The target is a DUF2846 domain-containing protein from Dysgonomonas.

Target sequence: MKKLLIIGLLVNICTTLSAQDTLSVEENINMLQYPSEGRCMVYITRRSSAAMLISFKIFDGDIFLGKLKANKYFAYECDPGEHVFIARSENTDYVDATLEANKIYVIDAQVKMGIVKAKVKMVPLDKKHKKYEKEKKKFFEFIEKKKGELLVTDDEEETEDEPEDETPNKLVKKFYDKKEKGDKLTMMTSDMYIDV

Starting nanobody, numbered sequentially along the chain: QVQLQESGGGLVQPGGSLRLSCAASGSDFSIYDMGWYRQAPGKQRELVAAISSGGITEYADSVKGRFTISRDNAKNTVYLQMNSLKPEDTAVYYCTAENQREERDYWGQGTQVTVSS

Backbone model:
């Protein structure tokens, strides 16, 4: 009698814990858009609700990806290798990225206080960072459909004249000037892909 | 390909009201987020009010409760109702339009608002 009750209780506890853990892992897997074979996926999110109607212009090098507003994100498929991700608002912020094929990377575009609009800071998800698990959890909670809204990125974007002197080519040049000077740059190294 | 034309600026006494209008042409107005910026002499441009294509509004703290942004998609027009005007509201007011898929932001030429005794 006591042995059977103990066995029954342990089975129930194990079954409950196993089911919970399995659903959490499967839910994360099912939320992600995976890249095509030999390609990369880069999530660029704006989890903050601050400055709700101010857009951040997002680029990969000289390629315009779109405008990122509060509570939106891109799932951008691209080639492996070197990339410069650029966010433009009142300021310009850069991520010097090296991407490995078949991997998923995550960058959060954070809102900072500005005078004219809002300032942007691009923060890659980093497995080596002490807050990795917390930030990873926030990312998955965000891309859950009722918190964040997926925006369509289009490789067929039109090149439009910028009315001001801050064209993508000039921004990329400024990045390489900073890199050559040895200025501090945000890095997203190839090992910084997300673990599911 | 959006052209924006502001109107409705002028001279008004403190405590008075003005309504700015911005007519858009050249593209489907309904897909654009619209906004009003202002620039006083010697100062940087600042956001005053914005209205999304879906009708969600946002205001600068300095104008909340006094200014109201609205849009009429049938007339391709965005409005800024400005009540309880103060001398510090004196500026050139610019209409703006943007869309998530277009890199370019569109700006009108501006309309002067002067609040003075």
């Amino acid at each position: 009698m006591k042995k059977l009750l103990i066995i029954g209780l342990l089975v129930n506890i194990c079954t409950t814990l196993s089911a919970q853990d399995t659903l959490s892992v499967e839910e994360n897997i099912n939320m992600l858009q995976y890249p095509s074979e030999g390609r990369c996926m880069v999530y660029i999110t704006r989890r903050s609700s601050a400055a709700m109607l101010i857009s951040f212009k997002i680029f990969d090098g000289d390629i315009f990806l779109g405008k990122l507003k509060a509570n939106k994100y891109f799932a951008y498929e691209c080639d492996p290798g070197e990339h410069v991700f650029i966010a433009r608002s009142e300021n310009t912020d850069y991520v010097d990225a090296t991407l490995e094929a078949n991997k998923i990377y995550v960058i959060d575009a954070q809102v900072k206080m500005g005078i004219v609009k809002a300032k942007v800071k691009m923060v890659p998800l980093d497995k080596k960072h002490k807050k990795y698990e917390k930030e990873k959890k926030k990312f998955f909670e965000f891309i859950e459909k009722k918190k964040g809204e997926l925006l369509v990125t289009d490789d067929e974007e039109e090149t439009e004249d910028e009315p001001e002197d801050e064209t993508p080519n000039k921004l990329v040049k400024k990045f390489y000037d900073k890199k050559e000077k040895g200025d501090k740059l945000t890095m997203m190294t190839s090992d910084m892909y997300i673990d599911v | 390909q959006v052209q924006l034309q502001e109107s409705g600026g002028g001279l008004v006494q403190p405590g008075g009201s003005l309504r700015l209008s911005c007519a858009a042409s050249g593209s489907d107005f309904s897909i654009y987020d619209m906004g009003w910026y202002r620039q006083a002499p010697g100062k940087q441009r600042e956001l005053v009010a914005a209205i999304s294509s879906g009708g969600i509004t946002e205001y600068a703290d300095s104008v909340k409760g006094r200014f109201t942004i609205s849009r009429d998609n049938a007339k391709n027009t965005v409005y800024l109702q400005m009540n309880s005007l103060k001398p510090e509201d004196t500026a050139v007011y610019y209409c703006t339009a943007e869309n998530q898929r277009e890199e370019r932001d569109y700006w009108g030429q501006g309309t002067q608002v002067t609040v003075s005794s």

Nothing here is measured: the structures are models, and each binding verdict comes from a computed score of the interface.

Q: What do I56L in CDR2 and R101I in CDR3 do to the starting nanobody?

A: Predicted binding is reduced, so the start remains the parent, the best design so far. I56 only grazes target M52 and L53, and R101 target F64 and V152. The variant cannot be placed reliably, and such light contacts do not explain why.

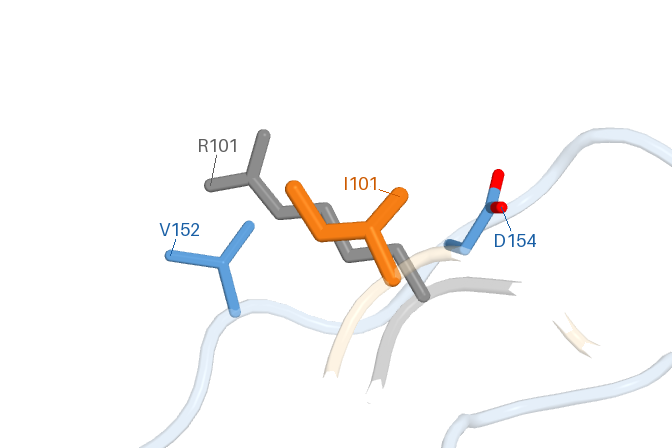
R101I near target V152 and D154, with the old side chain gray, the new one orange and target residues blue. Throughout, dashed lines are the polar contacts of just the one model drawn; only those that persist from model to model count as bonds in the text.

Q: What if the CDR3 glutamates become hydrophobic, through E98L and E103I?

A: The design is far inferior by the score and is dropped. E98 hydrogen-bonds to target S55 and forms salt bridges with K67 and K69, while E103 lies against target F59 and F64. No dependable pose emerges. Leucine cannot make E98's polar bonds, a plausible cause, though E103I may contribute.

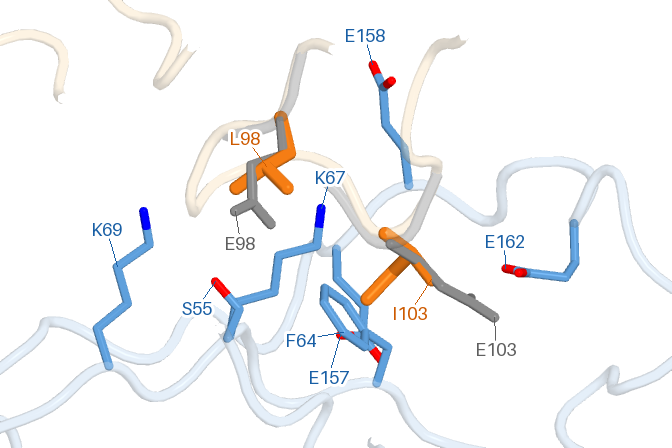
E103I and E98L laid onto the parent's pose, near target S55, F64, K67 and K69.

Q: How does A50L in CDR2 fare with R104T in CDR3?

A: Predicted binding is improved, and this becomes the parent. A50 touches target L53, and the larger leucine also reaches I54, covering more hydrophobic surface. R104's backbone hydrogen bond to target K67 gives way to faint threonine contacts with K67, E162 and E164. The added packing is the likelier benefit, but neither edit is tested alone.

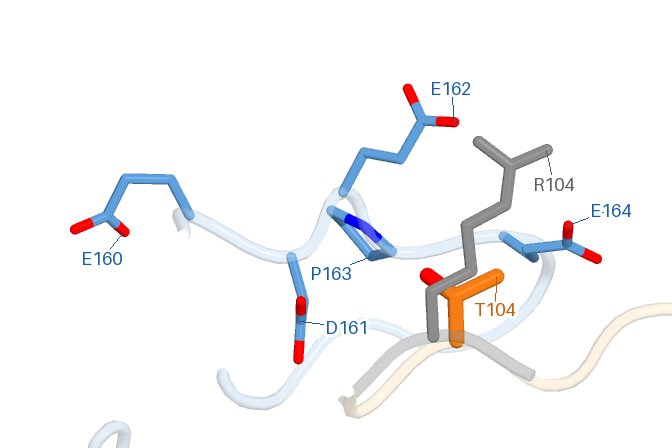
R104T beside the target stretch from E160 to E164.

Q: What follows from E58Y in CDR2 and Q100M in CDR3?

A: The pair is computed to be strongly unfavorable, and the parent stays. E58 rests against target A51, M52 and L53, hydrogen-bonding to the backbone of the last two. Q100 shares a backbone hydrogen bond with target K67 and leans on K67 and L151. Both edits alter well-engaged residues, and with the variant's placement uncertain, their effects cannot be separated.

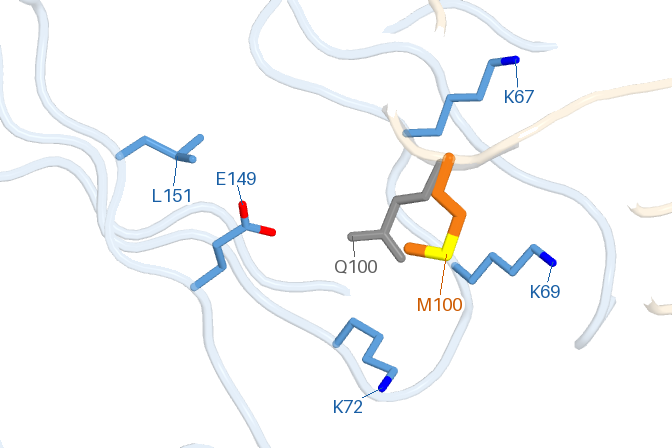
Q100M near target K67, K69 and L151.

Q: And if E58Y is paired with S52D, also in CDR2?

A: This design is superior by the score, and both edits are kept. Y58 gives up the glutamate's hydrogen bonds but lies against target A51, L53 and I54, a nonpolar surface suited to an aromatic ring. D52 sits firmly against target L53, which serine only brushed. Tyrosine is thus acceptable here, suggesting that Q100M, or its combination with Y58, caused the previous loss.

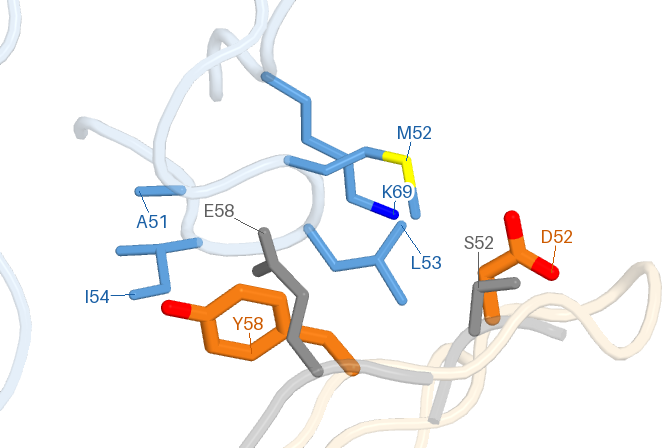
E58Y and S52D beside target A51, M52, L53, I54 and K69.

Q: What happens with D33K in CDR1 and E103D in CDR3?

A: Predicted binding falls sharply, and both are discarded. D33 forms a salt bridge with target K69, so lysine would replace attraction with repulsion. Aspartate at 103 has less reach toward target F59 and F64. Either could matter, but the model offers no trustworthy complex to check.

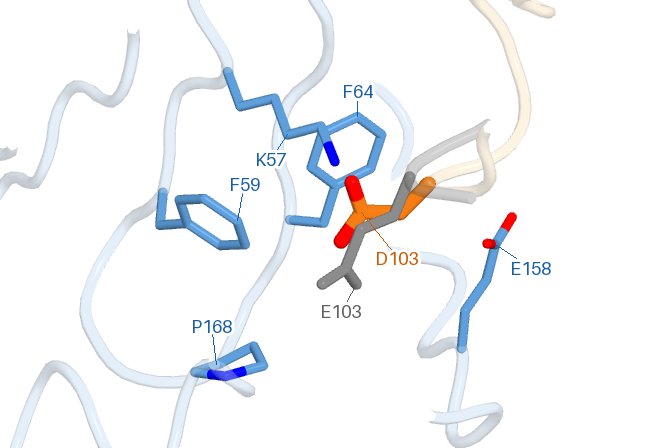
E103D laid onto the parent's pose, near target K57, F59 and F64.

Q: How do the neighboring CDR3 edits E102D and E103K perform?

A: By the score they are much inferior to the parent, which stands. The backbones of E102 and E103 hydrogen-bond to target K67 and K57, respectively. The variant's position is unresolved. A positive charge near these lysines may be unwelcome, and the shorter aspartate could also unsettle the loop.

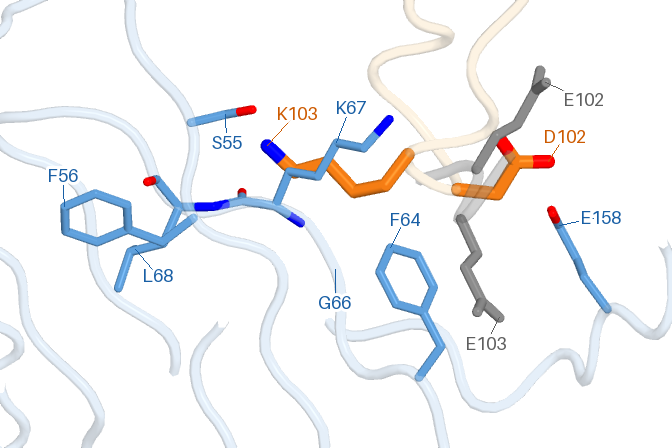
E103K and E102D laid onto the parent's pose, near target F64, G66 and K67.

Q: What comes of placing serines in CDR3, with N99S and D105S?

A: Predicted binding is greatly reduced, so neither is kept. N99 bonds to target K67 through its backbone, which serine could in principle still do. D105 forms salt bridges with target K57 and K67, which serine cannot. No reliable pose is found, and the missing charge is the more obvious suspect.

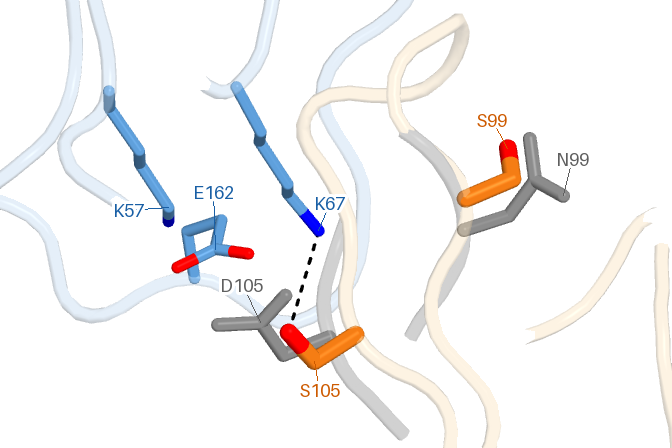
D105S and N99S near target K57, K67 and E162.

Q: What is the effect of L50E in CDR2 with E102W in CDR3?

A: The computed effect is very unfavorable, and the parent is retained. The nanobody docks differently: position 50 leaves target L53 and I54 for salt bridges with K134 and K138, and position 102 leaves target K67 for V123. Putting a charge against a hydrophobic patch may destabilize the original arrangement. New salt bridges in another pose need not mean progress.

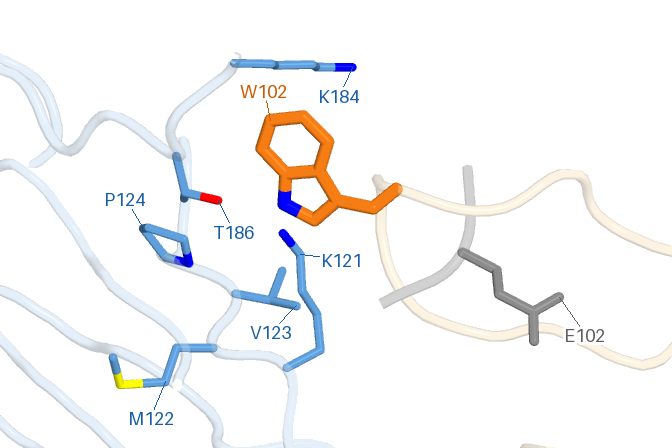
E102W near target K121, V123 and P124, with the old binder laid onto the new pose.

Q: How does the design respond to I56L in CDR2 with E103L in CDR3?

A: Predicted binding improves, giving a new parent. L56 settles against target M52 and L53, which isoleucine only skimmed. L103 keeps the backbone hydrogen bond to target K57 and the contacts with F59 and F64, and now also presses against K57, T159 and P168. Leucine plausibly suits these aromatic rings better than a charged group does. Although binder Q100 no longer leans on target K67, the pair gains overall, which casts suspicion on R101I in the first design.

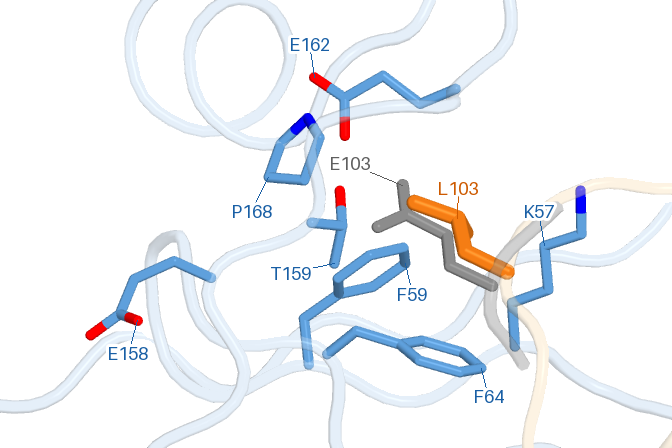
E103L among target K57, F59, F64, T159 and P168.

Q: What about T57E in CDR2 and T104N in CDR3?

A: The design is inferior by the score and is set aside. Either residue at binder position 57 makes only glancing contact with target L53. N104 stays loosely near target K67 and D161, losing threonine's faint touch on E162. These small differences do not explain the decline.

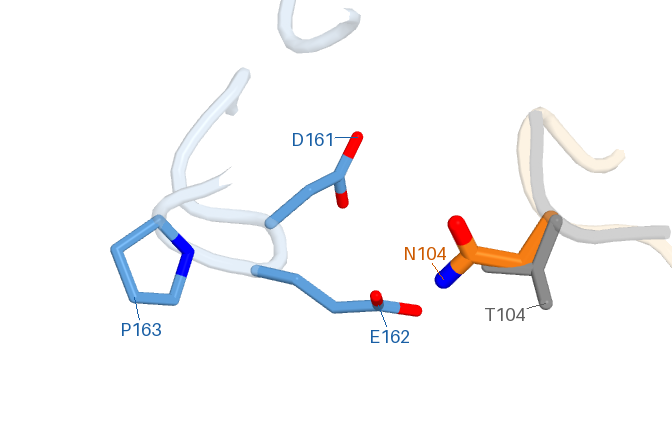
T104N near target D161, E162 and P163.

Q: Where do the CDR3 edits E102Y and Y106H lead?

A: Predicted binding drops steeply, and the parent holds. Y102 preserves the backbone hydrogen bond to target K67, position 106 has no lasting target contact either way, and binder L103 loses touch with target T159. The contacts account for little here, though losing an acid near the target's lysines might matter.

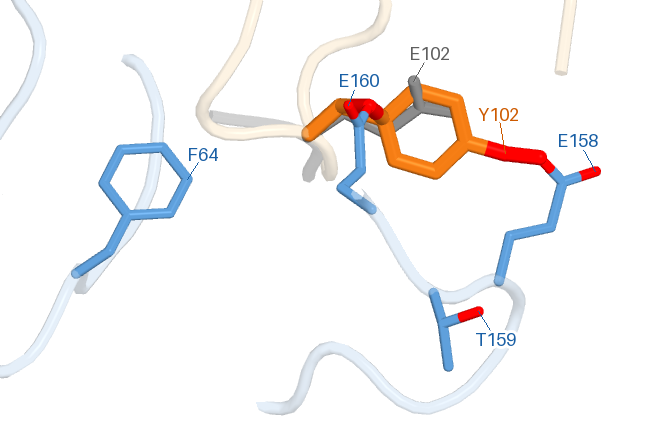
E102Y near target F64, E158, T159 and E160.

Q: What results from T57V in CDR2 together with D105S in CDR3?

A: This pair is computed to be highly unfavorable and is not carried forward. T57 only grazes target L53, whereas D105 pairs with target K57 and K67. The variant has no convincing placement. Both designs containing D105S fare badly, which points to those salt bridges without isolating them.

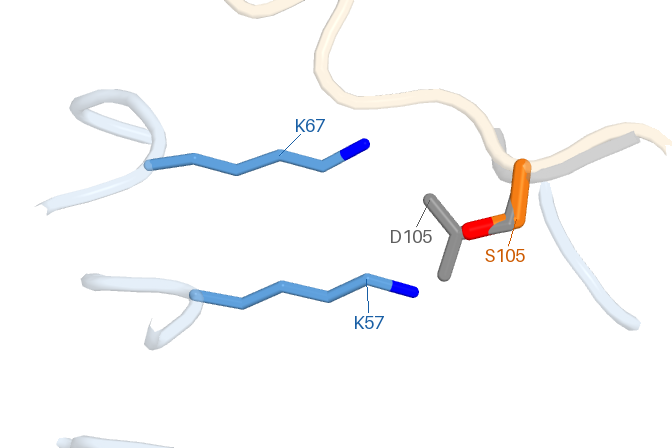
D105S laid onto the parent's pose, beside target K57 and K67.

Q: How do L50T in CDR2 and E98M in CDR3 compare with the parent?

A: They are far inferior by the score, and the parent remains. Threonine offers less hydrophobic surface to target L53 and I54, and methionine cannot reproduce E98's hydrogen bond to target S55 or salt bridge with K67. The pose is uncertain, but the result agrees with earlier losses involving L50E and E98L.

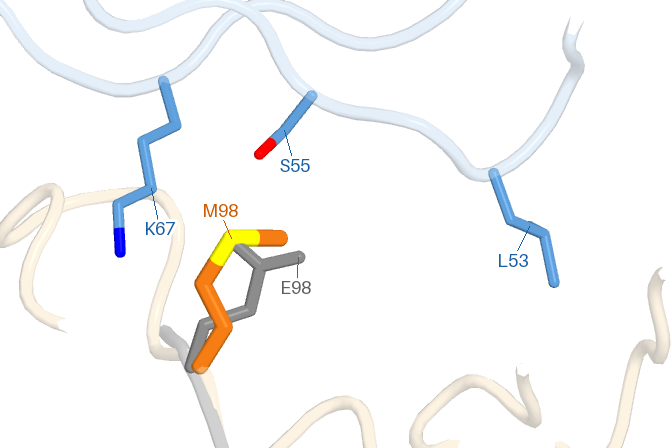
E98M laid onto the parent's pose, near target L53, S55 and K67.

Q: What does T57I in CDR2 do alongside L103R in CDR3?

A: Predicted binding is much reduced, and both are rejected. T57 is peripheral, but L103 nestles among target K57, F59, F64, T159 and P168. Arginine would bring a long, positive side chain to this largely nonpolar site beside a lysine. That remains an inference, since the variant cannot be docked with confidence.

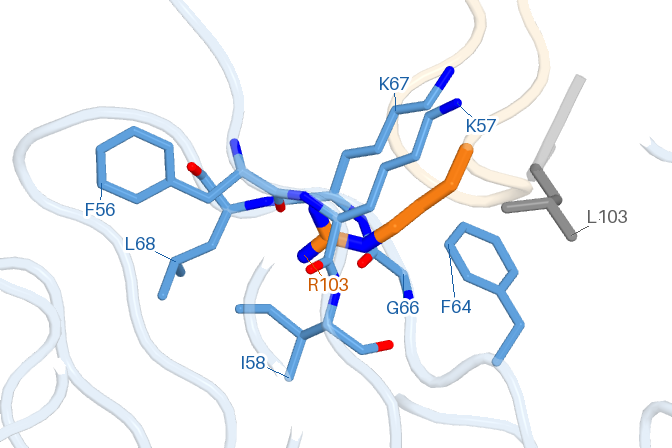
L103R laid onto the parent's pose, near target K57, F64 and K67.

Q: What happens with the conservative edits D52E in CDR2 and L103V in CDR3?

A: The score puts this design far below the parent, which is kept. E52 stays against target L53 and adds a salt bridge with K69, and binder Q100 again leans on target K67. V103 retains the backbone bond and touches target F59 and F64, but trades packing with K57, T159 and P168 for the acidic E158 and E162. Valine may fill the site too poorly for the new salt bridge to compensate.

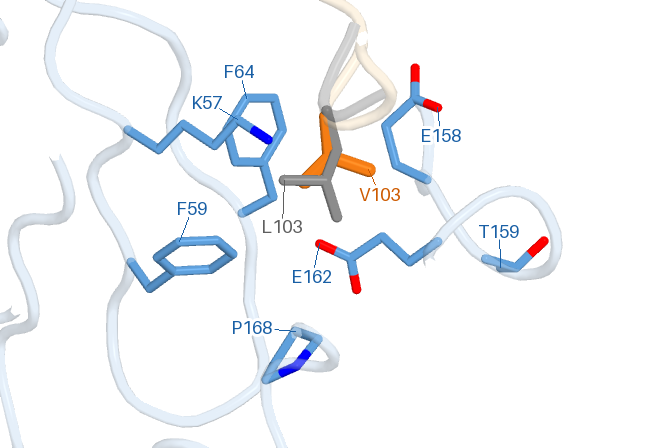
L103V among target K57, F59, F64, E158, E162 and P168.

Q: How do I51L and Y58W, both in CDR2, turn out?

A: They are computed to be markedly unfavorable, leaving the parent in place. L51 loses isoleucine's faint contact with target L53. W58 still meets target L53 and I54 but no longer A51, and binder L56 loses target M52. The bulkier ring, or the change at 51, may disturb how CDR2 fits this patch.

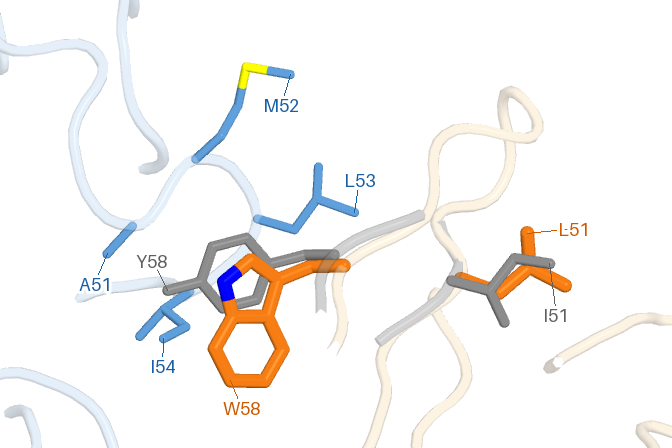
Y58W and I51L beside target A51, M52, L53 and I54.

The best design carries A50L, S52D, I56L, E58Y, E103L and R104T. Its modelled interface is confident, and its predicted binding is greatly improved over the start.

Final sequence: QVQLQESGGGLVQPGGSLRLSCAASGSDFSIYDMGWYRQAPGKQRELVALIDSGGLTYYADSVKGRFTISRDNAKNTVYLQMNSLKPEDTAVYYCTAENQRELTDYWGQGTQVTVSS

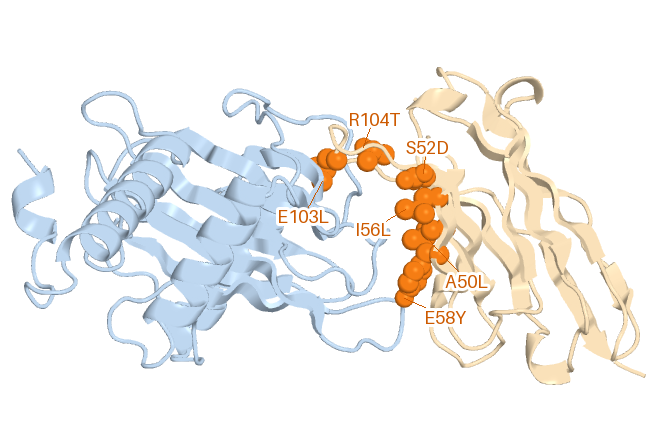
The final complex, with the target pale blue, the binder pale orange and side chains that differ from the start as orange spheres.

The predictions favor close packing in two places. Target A51 to I54 is covered by binder L50, D52, L56 and Y58, helped by framework L47, which also bonds to the backbone of target V116. The site around target F59 and F64 does best with leucine at binder position 103.

They also favor acids facing the target's lysines: binder D33 at K69, E98 at K67 and S55, and D105 at K57 and K67. Backbone hydrogen bonds from binder N99, Q100 and E102 to target K67, and from L103 to target K57, help seat CDR3.

The predictions argue against neutralizing or reversing those acids, replacing E102, making position 50 polar, putting a charged or β-branched residue at 103, or enlarging Y58 to tryptophan. Because every design changes a pair of residues, these preferences are inferred from patterns across designs.